Nanobody substitutions against a cyanobacterial DUF1822 family protein

Target, a DUF1822 family protein from Cyanophyceae, or possibly one domain of it: MKLIFSVRTDPQPSEPTVKRAKLFDVEFQLGRQPAVLLMAITPETEQKVGVLVQLHPANGETYLPTNFQLSLLTETGEILQTVQSRSQDNYIQLKRFRGLVGERFNLQLRLGSTSIKESFTI

Starting binder, a 124-residue nanobody: QVQLQESGGGLVQAGGSLRLSCATSTHISSIDAMAWFRQAPGKEREFVAVLRISTGSTDYANSVKNRFTISRDNAKNTVYLQMNSLKPEDTAVYYCAAALEVSLRVSPDEFDNWGQGTQVTVSS

This is the structural model for those sequences.
């Protein structure tokens, strides 16, 4: 399933702009493993944002399964980051990354032989 | 702030090879991406090659693909550009650039730190 979201900043050049992080959560199922992506999108300039992504367990579970992998990919498929859960990780997190409004990226989730790739637009 | 120092430029005949070096003032593991850009007289600065330090991933401009190779030596905090099968069209000032934060794009405005440049001249 392809997911699309957008980030807006106030475009008024003569008014003070209050920059706020927008928070998103996306629930999904990787094989028999439910999980939640939590994303925070923070405006940095009119056209640039910072993005923070975390992967959390779902269904009230305390820990992620071990070796649950989260990867950031460009629209063309270049892997920019990969993080992987260890035993007793409550969540895993990508390093914060920057993008332009309207830019697309993919997040890939992998557990064992199962993977899913979700597409996002800033 | 990261300081970058290019070296290895010079005059070479078409078909020849050069290796450019870019030494960093900080440990290379603290850098997200190192890239080479080039600028010929009267033209805009253009992307040549990028190396994502954390993943080892590389990418190249189509005009240099299969001729140029970006690599690194972590012990020396240095990134290299091996340029083979050089053509007169490769004549330019070559710049090393570093990005400390991850960015979805590879363009000059996403790189925070730049070297002074080294001239490469390829004669016919």
């Amino acid at each position: 399933m392809k997911l699309i979201f957008s980030v807006r900043t106030d475009p008024q050049p003569s008014e003070p702009t209050v920059k706020r992080a927008k928070l998103f959560d996306v629930e999904f199922q990787l094989g028999r493993q439910p999980a939640v992506l939590l994303m925070a999108i923070t405006p940095e300039t009119e056209q640039k944002v910072g993005v923070l992504v975390q992967l959390h367990p779902a269904n009230g579970e305390t820990y992620l399964p071990t070796n649950f992998q989260l990867s950031l990919l460009t629209e063309t498929g270049e892997i920019l980051q990969t993080v992987q859960s260890r035993s007793q990780d409550n969540y895993i997190q990508l390093k914060r990354f920057r993008g332009l409004v309207g830019e697309r990226f993919n997040l890939q989730l992998r557990l064992g032989s199962t993977s899913i790739k979700e597409s996002f637009t800033i | 702030q990261v300081q970058l120092q290019e070296s290895g430029g010079g005059l070479v005949q078409a078909g020849g090879s050069l290796r450019l070096s870019c030494a960093t003032s900080t440990h290379i593991s603290s850098i997200d991406a190192m890239a080479w850009f080039r600028q010929a007289p009267g033209k805009e600065r253009e992307f040549v090659a990028v190396l994502r330090i954390s993943t080892g991933s590389t990418d190249y401009a189509n005009s240099v693909k299969n001729r140029f190779t970006i690599s690194r030596d972590n012990a020396k905090n240095t990134v290299y550009l091996q340029m083979n099968s050089l053509k007169p069209e490769d004549t330019a000032v070559y710049y090393c650039a570093a990005a400390l934060e991850v960015s979805l794009r590879v363009s000059p405005d996403e790189f925070d730190n730049w070297g002074q440049g080294t001239q490469v001249t390829v004669s016919s």

The target's site combines strands, bearing hydrophobic Leu72, Leu80, Phe97, Leu100 and Phe105 and charged Lys48, Arg98 and Glu103, with loops bearing Glu44, Glu78, Lys95 and Arg96. The binder meets it through CDR2 and CDR3. Numbering is sequential along each chain, with no antibody scheme applied.

All structures and effects on binding are computed estimates, and none has been tested experimentally. Each mutant is built on and compared with the current lead, initially the starting binder. Substitutions are always in the binder, and the residues they contact are the target's.

1. Q: Binder Thr55 in CDR2 rests on target Leu80, and Glu110 in CDR3 forms a salt bridge with Lys48. True or false: Thr55Met + Glu110Met changes predicted binding very little.

A: False; predicted binding improves, and this mutant becomes the current lead. Met55 spans Ile79, Leu80 and Gln81, while Met110 lies against Lys48, Gly99 and Leu100. The added nonpolar contact probably outweighs losing the salt bridges from binder positions 109 and 110 to Lys48 and the hydrogen bond from binder Ser57 to Glu78.

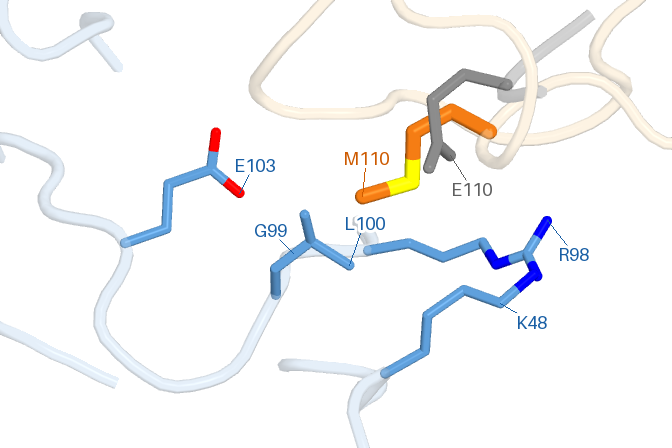
Glu110Met near target Lys48, Gly99 and Leu100, with the old side chain gray, the new one orange and target residues blue. Dashes in these pictures mark polar contacts in a single prediction; the discussion ignores those that don't recur across predictions.

2. Q: Binder Ser54 in CDR2 grazes Lys95. Leu104 in CDR3 nestles among Leu72, Phe97, Gly99, Glu103 and Phe105, with a backbone hydrogen bond to Arg98. Claim: Ser54Asn + Leu104Asp and the current lead are predicted to bind about equally. True or false?

A: False; the mutant is predicted to bind far worse, with no reliable placement on the target. Burying a carboxylate in a largely hydrophobic pocket is the likely problem.

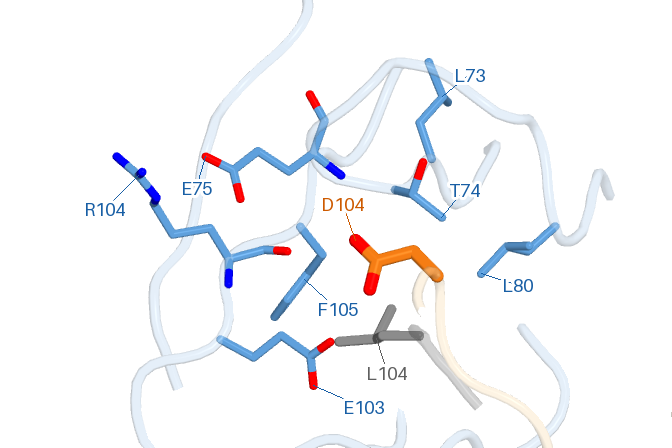
Leu104Asp, overlaid on the current lead's pose, near target Leu80, Glu103 and Phe105.

3. Q: Binder Leu104 occupies that pocket, and Asp112 in CDR3 pairs with Arg98. Is the binder improved by Leu104Met + Asp112Tyr?

A: It appears not; predicted binding worsens sharply. Met104 keeps the pocket contacts and adds Thr74 and Leu80. Tyr112 hydrogen-bonds to Lys48 and leans on Arg98, while binder Glu101 stops packing there. Losing Asp112's salt bridge may hurt, as may methionine's flexibility.

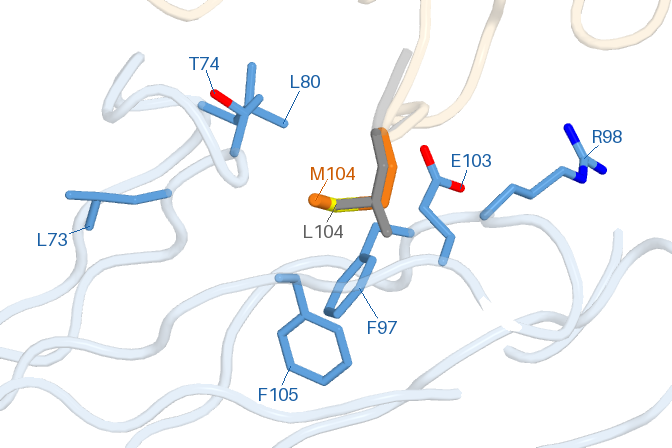
Leu104Met among target Thr74, Leu80, Phe97 and Phe105.

4. Q: Binder Arg52 in CDR2 forms a salt bridge with Glu78 and rests on Leu80, while Ser54 skims Lys95. Is Arg52His + Ser54Glu an upgrade?

A: No, a predicted downgrade. Glu54 gains a salt bridge with Lys95, but His52 hardly reaches Glu78 or Leu80, and binder Met55 slips off Leu80 and Gln81. The new charge pair apparently cannot replace what arginine's reach provides.

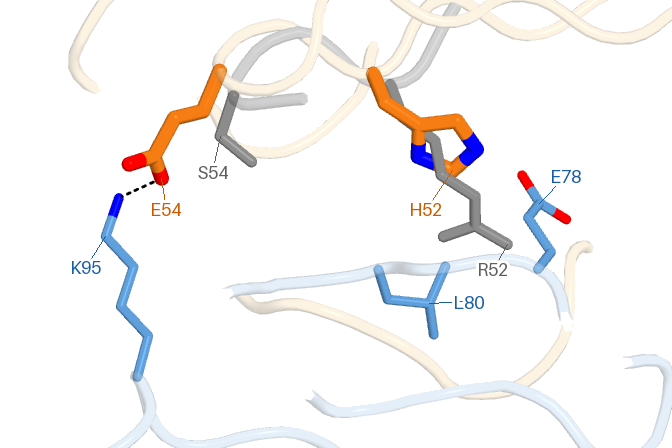
Arg52His + Ser54Glu beside target Glu78, Leu80 and Lys95.

5. Q: Binder Leu104 sits in the pocket, and Asp109 in CDR3 has a backbone hydrogen bond with Lys48. Is my colleague right to expect Leu104Lys + Asp109Glu to bind more poorly than the current lead?

A: Yes, predicted binding is much poorer, and no dependable pose emerges. Aspartate to glutamate is conservative, so suspicion falls on placing lysine's charge among hydrophobic side chains.

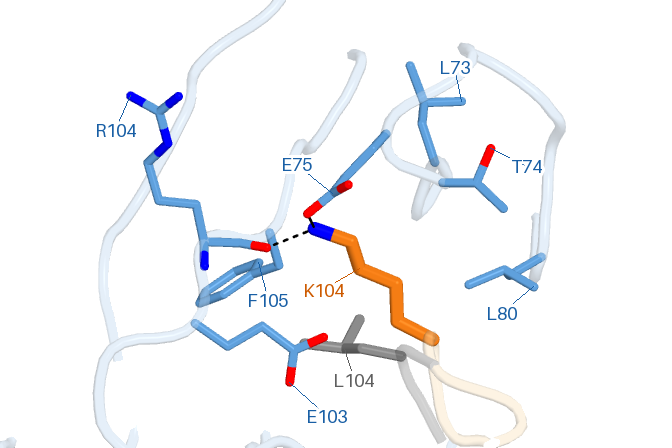
Leu104Lys near target Leu80, Glu103 and Phe105.

6. Q: In CDR3, binder Glu101 forms salt bridges with Arg96 and Arg98, though it lies near the like-charged Glu44. Arg105 rests on Leu100 and pairs with Glu103. True or false: Glu101Phe + Arg105Lys changes predicted binding very little.

A: False; predicted binding deteriorates. Phe101 merely lies against Arg98, and Lys105 against Glu103. Both positions lose their salt bridges, which probably costs more than is gained by removing the repulsion from Glu44.

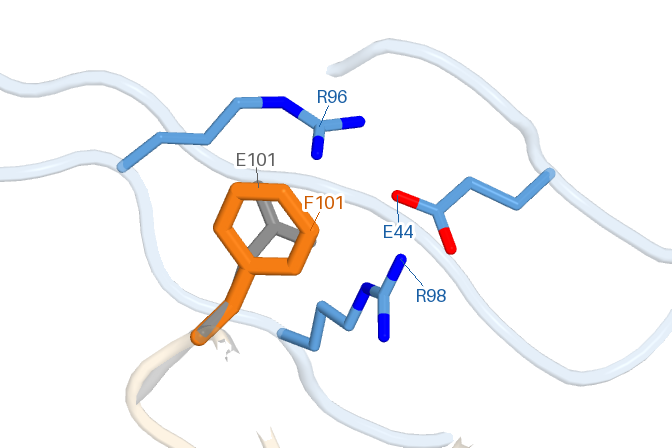
Glu101Phe beside target Glu44, Arg96 and Arg98.

7. Q: Binder Arg105 contacts Leu100 and Glu103, and Met110 covers Lys48, Gly99 and Leu100. Claim: Arg105Glu + Met110Ala and the current lead are predicted to bind about equally. True or false?

A: False; the mutant binds worse in the prediction. Glu105 keeps both neighbors but brings a like charge to Glu103, and little Ala110 only brushes Arg98. Repulsion and lost packing could each contribute.

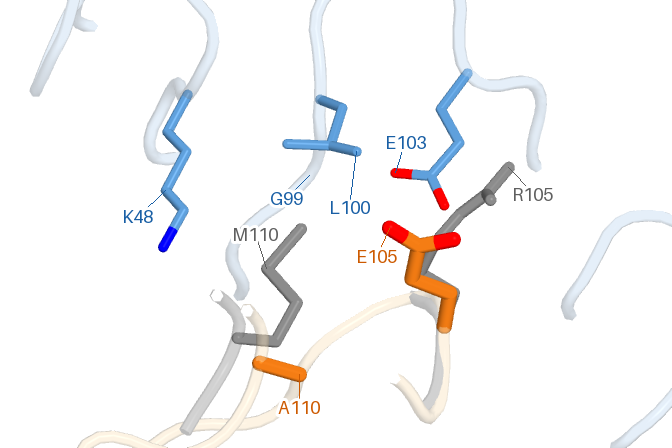
Arg105Glu + Met110Ala near target Lys48, Gly99, Leu100 and Glu103.

8. Q: Binder Arg52 pairs with Glu78, and Glu101 with Arg96 and Arg98. Is the binder improved by Arg52Gly + Glu101Lys?

A: It appears not; predicted binding falls steeply, and the pose is uncertain. Glycine removes the side chain that reaches Glu78 and Leu80, while lysine would face two arginines, so both substitutions plausibly hurt.

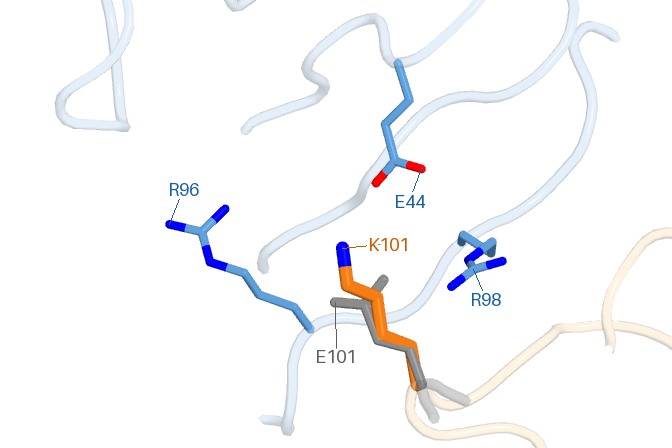
Glu101Lys near target Glu44, Arg96 and Arg98.

9. Q: Binder Arg52 touches Glu78 and Leu80, and Leu104 lies against Phe97 and Phe105. Is Arg52Leu + Leu104Phe an upgrade?

A: No, a large predicted downgrade, without a trustworthy pose. Leucine cannot form a salt bridge with Glu78, and a rigid aromatic ring may be too bulky for the pocket.

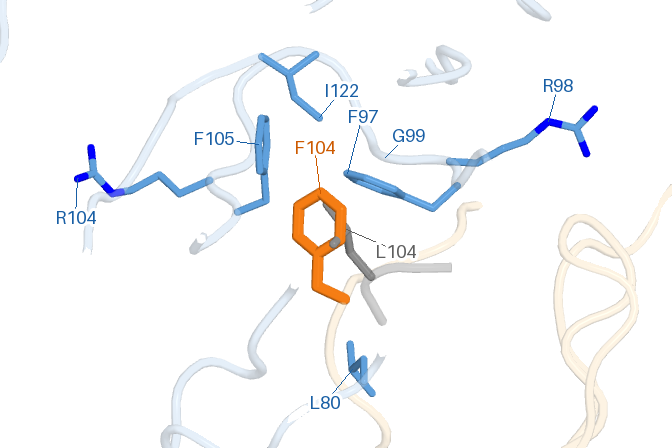
Leu104Phe near target Leu80, Phe97, Phe105 and Ile122.

10. Q: Binder Leu104 fills the pocket, and Asp109 makes its backbone hydrogen bond with Lys48. My colleague expects Leu104Gly + Asp109Gly to bind more poorly than the current lead. Do you agree?

A: Yes, it is predicted to bind far more poorly, and its placement is unresolved. Gly104 would leave the pocket empty, and two glycines may also loosen CDR3.

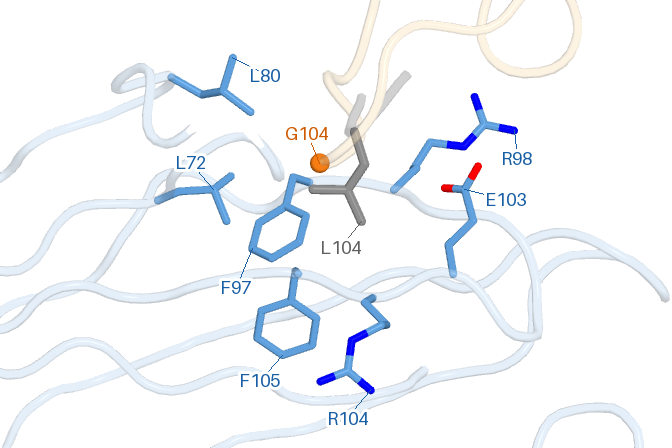
Leu104Gly near target Leu72, Leu80, Phe97 and Phe105.

11. Q: In CDR2, binder Met55 lies along Ile79, Leu80 and Gln81, and Ser57 just reaches Glu78. True or false: Met55Phe + Ser57Leu changes predicted binding very little.

A: False; predicted binding deteriorates. Phe55 keeps the same partners and Leu57 only skims Glu78 and Ile79, but binder Arg52 loses its salt bridge with Glu78. The extra bulk may disturb that pair while adding little packing.

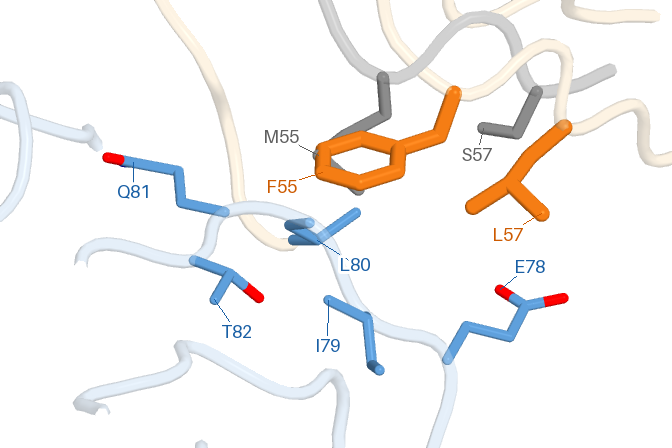
Met55Phe + Ser57Leu along target Glu78, Ile79, Leu80 and Gln81.

12. Q: In CDR3, binder Val102 contacts Leu80, Gln81 and Phe97 and shares a backbone hydrogen bond with Arg98. Ser103 grazes Leu80 and Arg98. Claim: Val102Ile + Ser103Ile and the current lead are predicted to bind about equally. True or false?

A: False; the mutant is predicted to bind better and becomes the current lead. Both isoleucines keep their predecessors' partners. Binder Met110 gains contact with Arg98, while Met55 leaves Gln81 and Glu101 loses its salt bridge with Arg98. These contacts do not clearly explain the gain, though isoleucine may fit more snugly or favor an extended backbone.

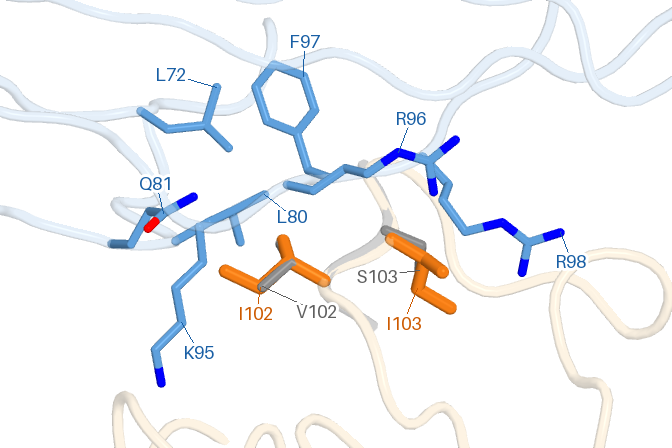
Val102Ile + Ser103Ile near target Leu80, Gln81, Phe97 and Arg98.

13. Q: Binder Ile102 rests on Leu80, Gln81 and Phe97, next to Leu104 in its pocket. Is the binder improved by Ile102Arg + Leu104Ile?

A: It appears not; predicted binding worsens. Arg102 hydrogen-bonds to the Leu80 backbone but approaches positive Lys95. Ile104 gains Leu80 yet loses Leu72 and Gly99, suggesting a shallower fit. Binder Arg52 and Arg105 also lose their salt bridges, which new contacts from binder Arg105 to Glu103 and Asp109 to Leu100 seemingly cannot offset.

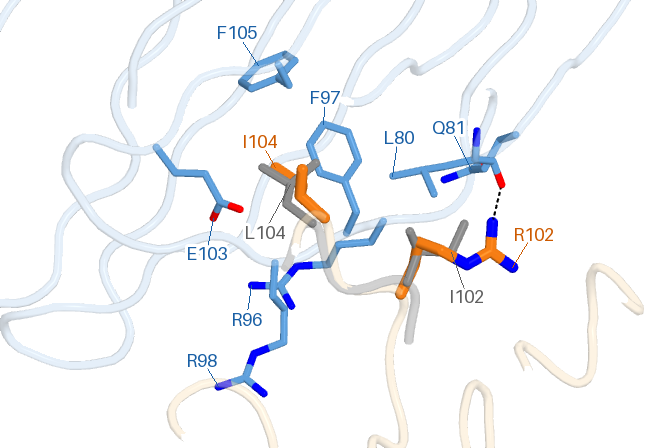
Ile102Arg + Leu104Ile near target Leu80, Phe97, Arg98 and Phe105.

14. Q: Binder Glu101 pairs with Arg96 and lies against Arg98, while Leu104 reaches Leu72, Phe97 and Phe105. Is Glu101Gln + Leu104Phe an upgrade?

A: No, a severe predicted downgrade. Neutral Gln101 retains only Arg98. Phe104 lies on target Gly99, Glu103 and Arg104, without the hydrophobic contacts or backbone bond to Arg98, as though the ring cannot enter the pocket. Binder Asp32 gains a salt bridge with Lys95, but Arg52 loses its own with Glu78.

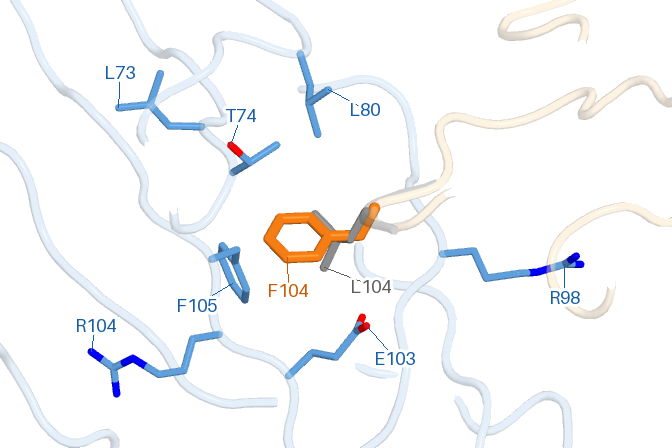
Leu104Phe near target Arg98, Glu103, Arg104 and Phe105.

15. Q: In CDR3, binder Arg105 forms a salt bridge with Glu103, and Ser107 has no lasting target contact. Is my colleague right to expect Arg105Lys + Ser107Ile to bind more poorly than the current lead?

A: No, it is predicted to bind more strongly and becomes the current lead. Lys105 touches Glu103 without a salt bridge, and Ile107 settles on Leu100. That new hydrophobic contact is a plausible reason, although neither substitution is tried alone.

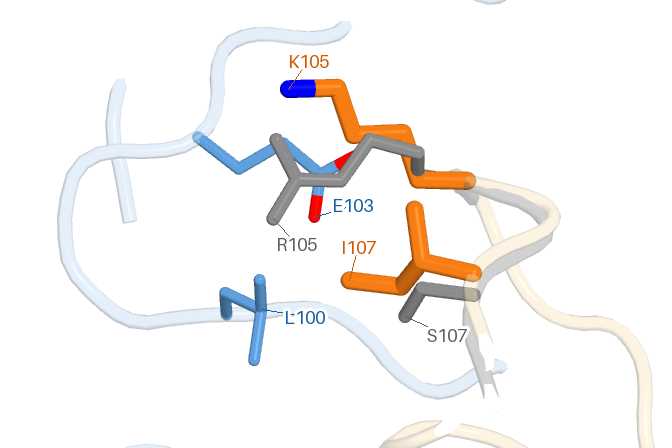
Arg105Lys + Ser107Ile beside target Leu100 and Glu103.

16. Q: Binder Glu101 pairs with Arg96, rests on Arg98 and sits near Glu44, while Lys105 touches Glu103. True or false: Glu101Asp + Lys105His changes predicted binding very little.

A: False; predicted binding deteriorates. Asp101 keeps both arginine contacts and avoids Glu44, and His105 adds a hydrogen bond to Glu103. The contacts do not account for the decline, though histidine's weaker positive charge might matter.

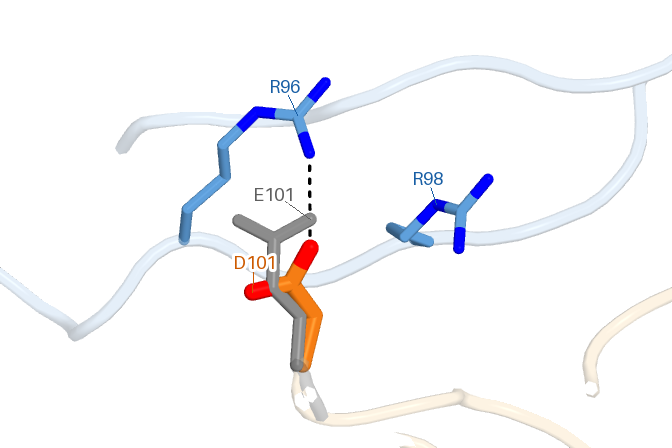
Glu101Asp beside target Arg96 and Arg98.

17. Q: Binder Ile103 brushes Leu80 and Arg98, and Leu104 occupies the pocket. Claim: Ile103Met + Leu104Met and the current lead are predicted to bind about equally. True or false?

A: False; the mutant is predicted to bind worse. Met103 remains peripheral, and Met104 again adds Thr74 and Leu80. Binder Asp32 and Glu101 gain salt bridges with Lys95 and Arg98, but Glu101 and Lys105 lose packing. Flexible methionines may cost more to hold in place than their added contacts repay.

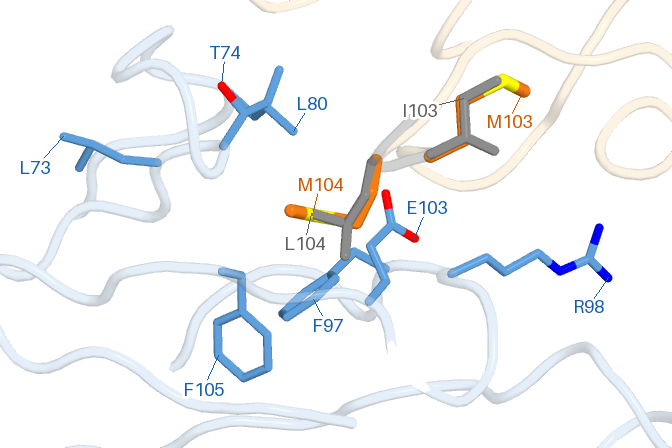
Ile103Met + Leu104Met near target Thr74, Leu80, Phe97 and Phe105.

The best design overall is mutant 15, carrying Thr55Met + Val102Ile + Ser103Ile + Arg105Lys + Ser107Ile + Glu110Met. It is predicted to bind far better than the starting binder, with a confidently modeled interface.

Final binder: QVQLQESGGGLVQAGGSLRLSCATSTHISSIDAMAWFRQAPGKEREFVAVLRISMGSTDYANSVKNRFTISRDNAKNTVYLQMNSLKPEDTAVYYCAAALEIILKVIPDMFDNWGQGTQVTVSS

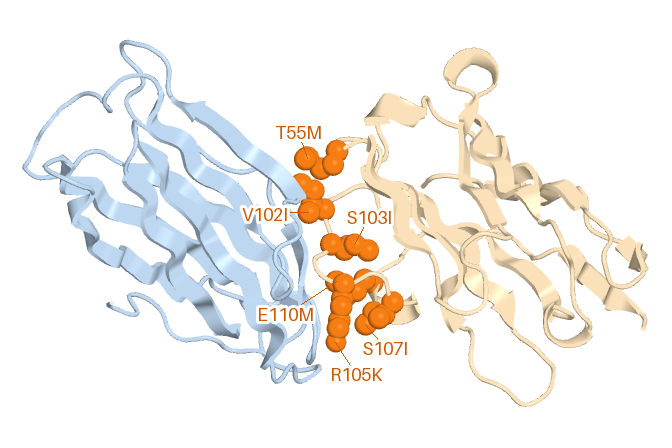
The whole final complex, with the target pale blue, the binder pale orange and side chains that differ from the start shown as orange spheres.

What does this target want from a binder? Substitutions come in pairs, so individual preferences are inferences. The predictions favor a hydrophobic CDR3 core, with binder Leu104 among target Leu72, Phe97 and Phe105, and binder Ile102 on Leu80 and Phe97, both hydrogen-bonded through the backbone to Arg98. They also favor nonpolar side chains around that core: binder Met55 on Leu80, Ile107 and Met110 on Leu100, and Ile103 at the margin.

At the rim, the predictions favor complementary charges, with binder Arg52 facing target Glu78, Glu101 facing Arg96, Asp112 facing Arg98, and lysine or arginine at binder position 105 near Glu103. They disfavor reversing those charges, shortening Arg52 or crowding CDR2. Above all, they argue against replacing binder Leu104, since every mutant that does so, whether with a charged, aromatic, tiny or similarly sized residue, is predicted to bind worse.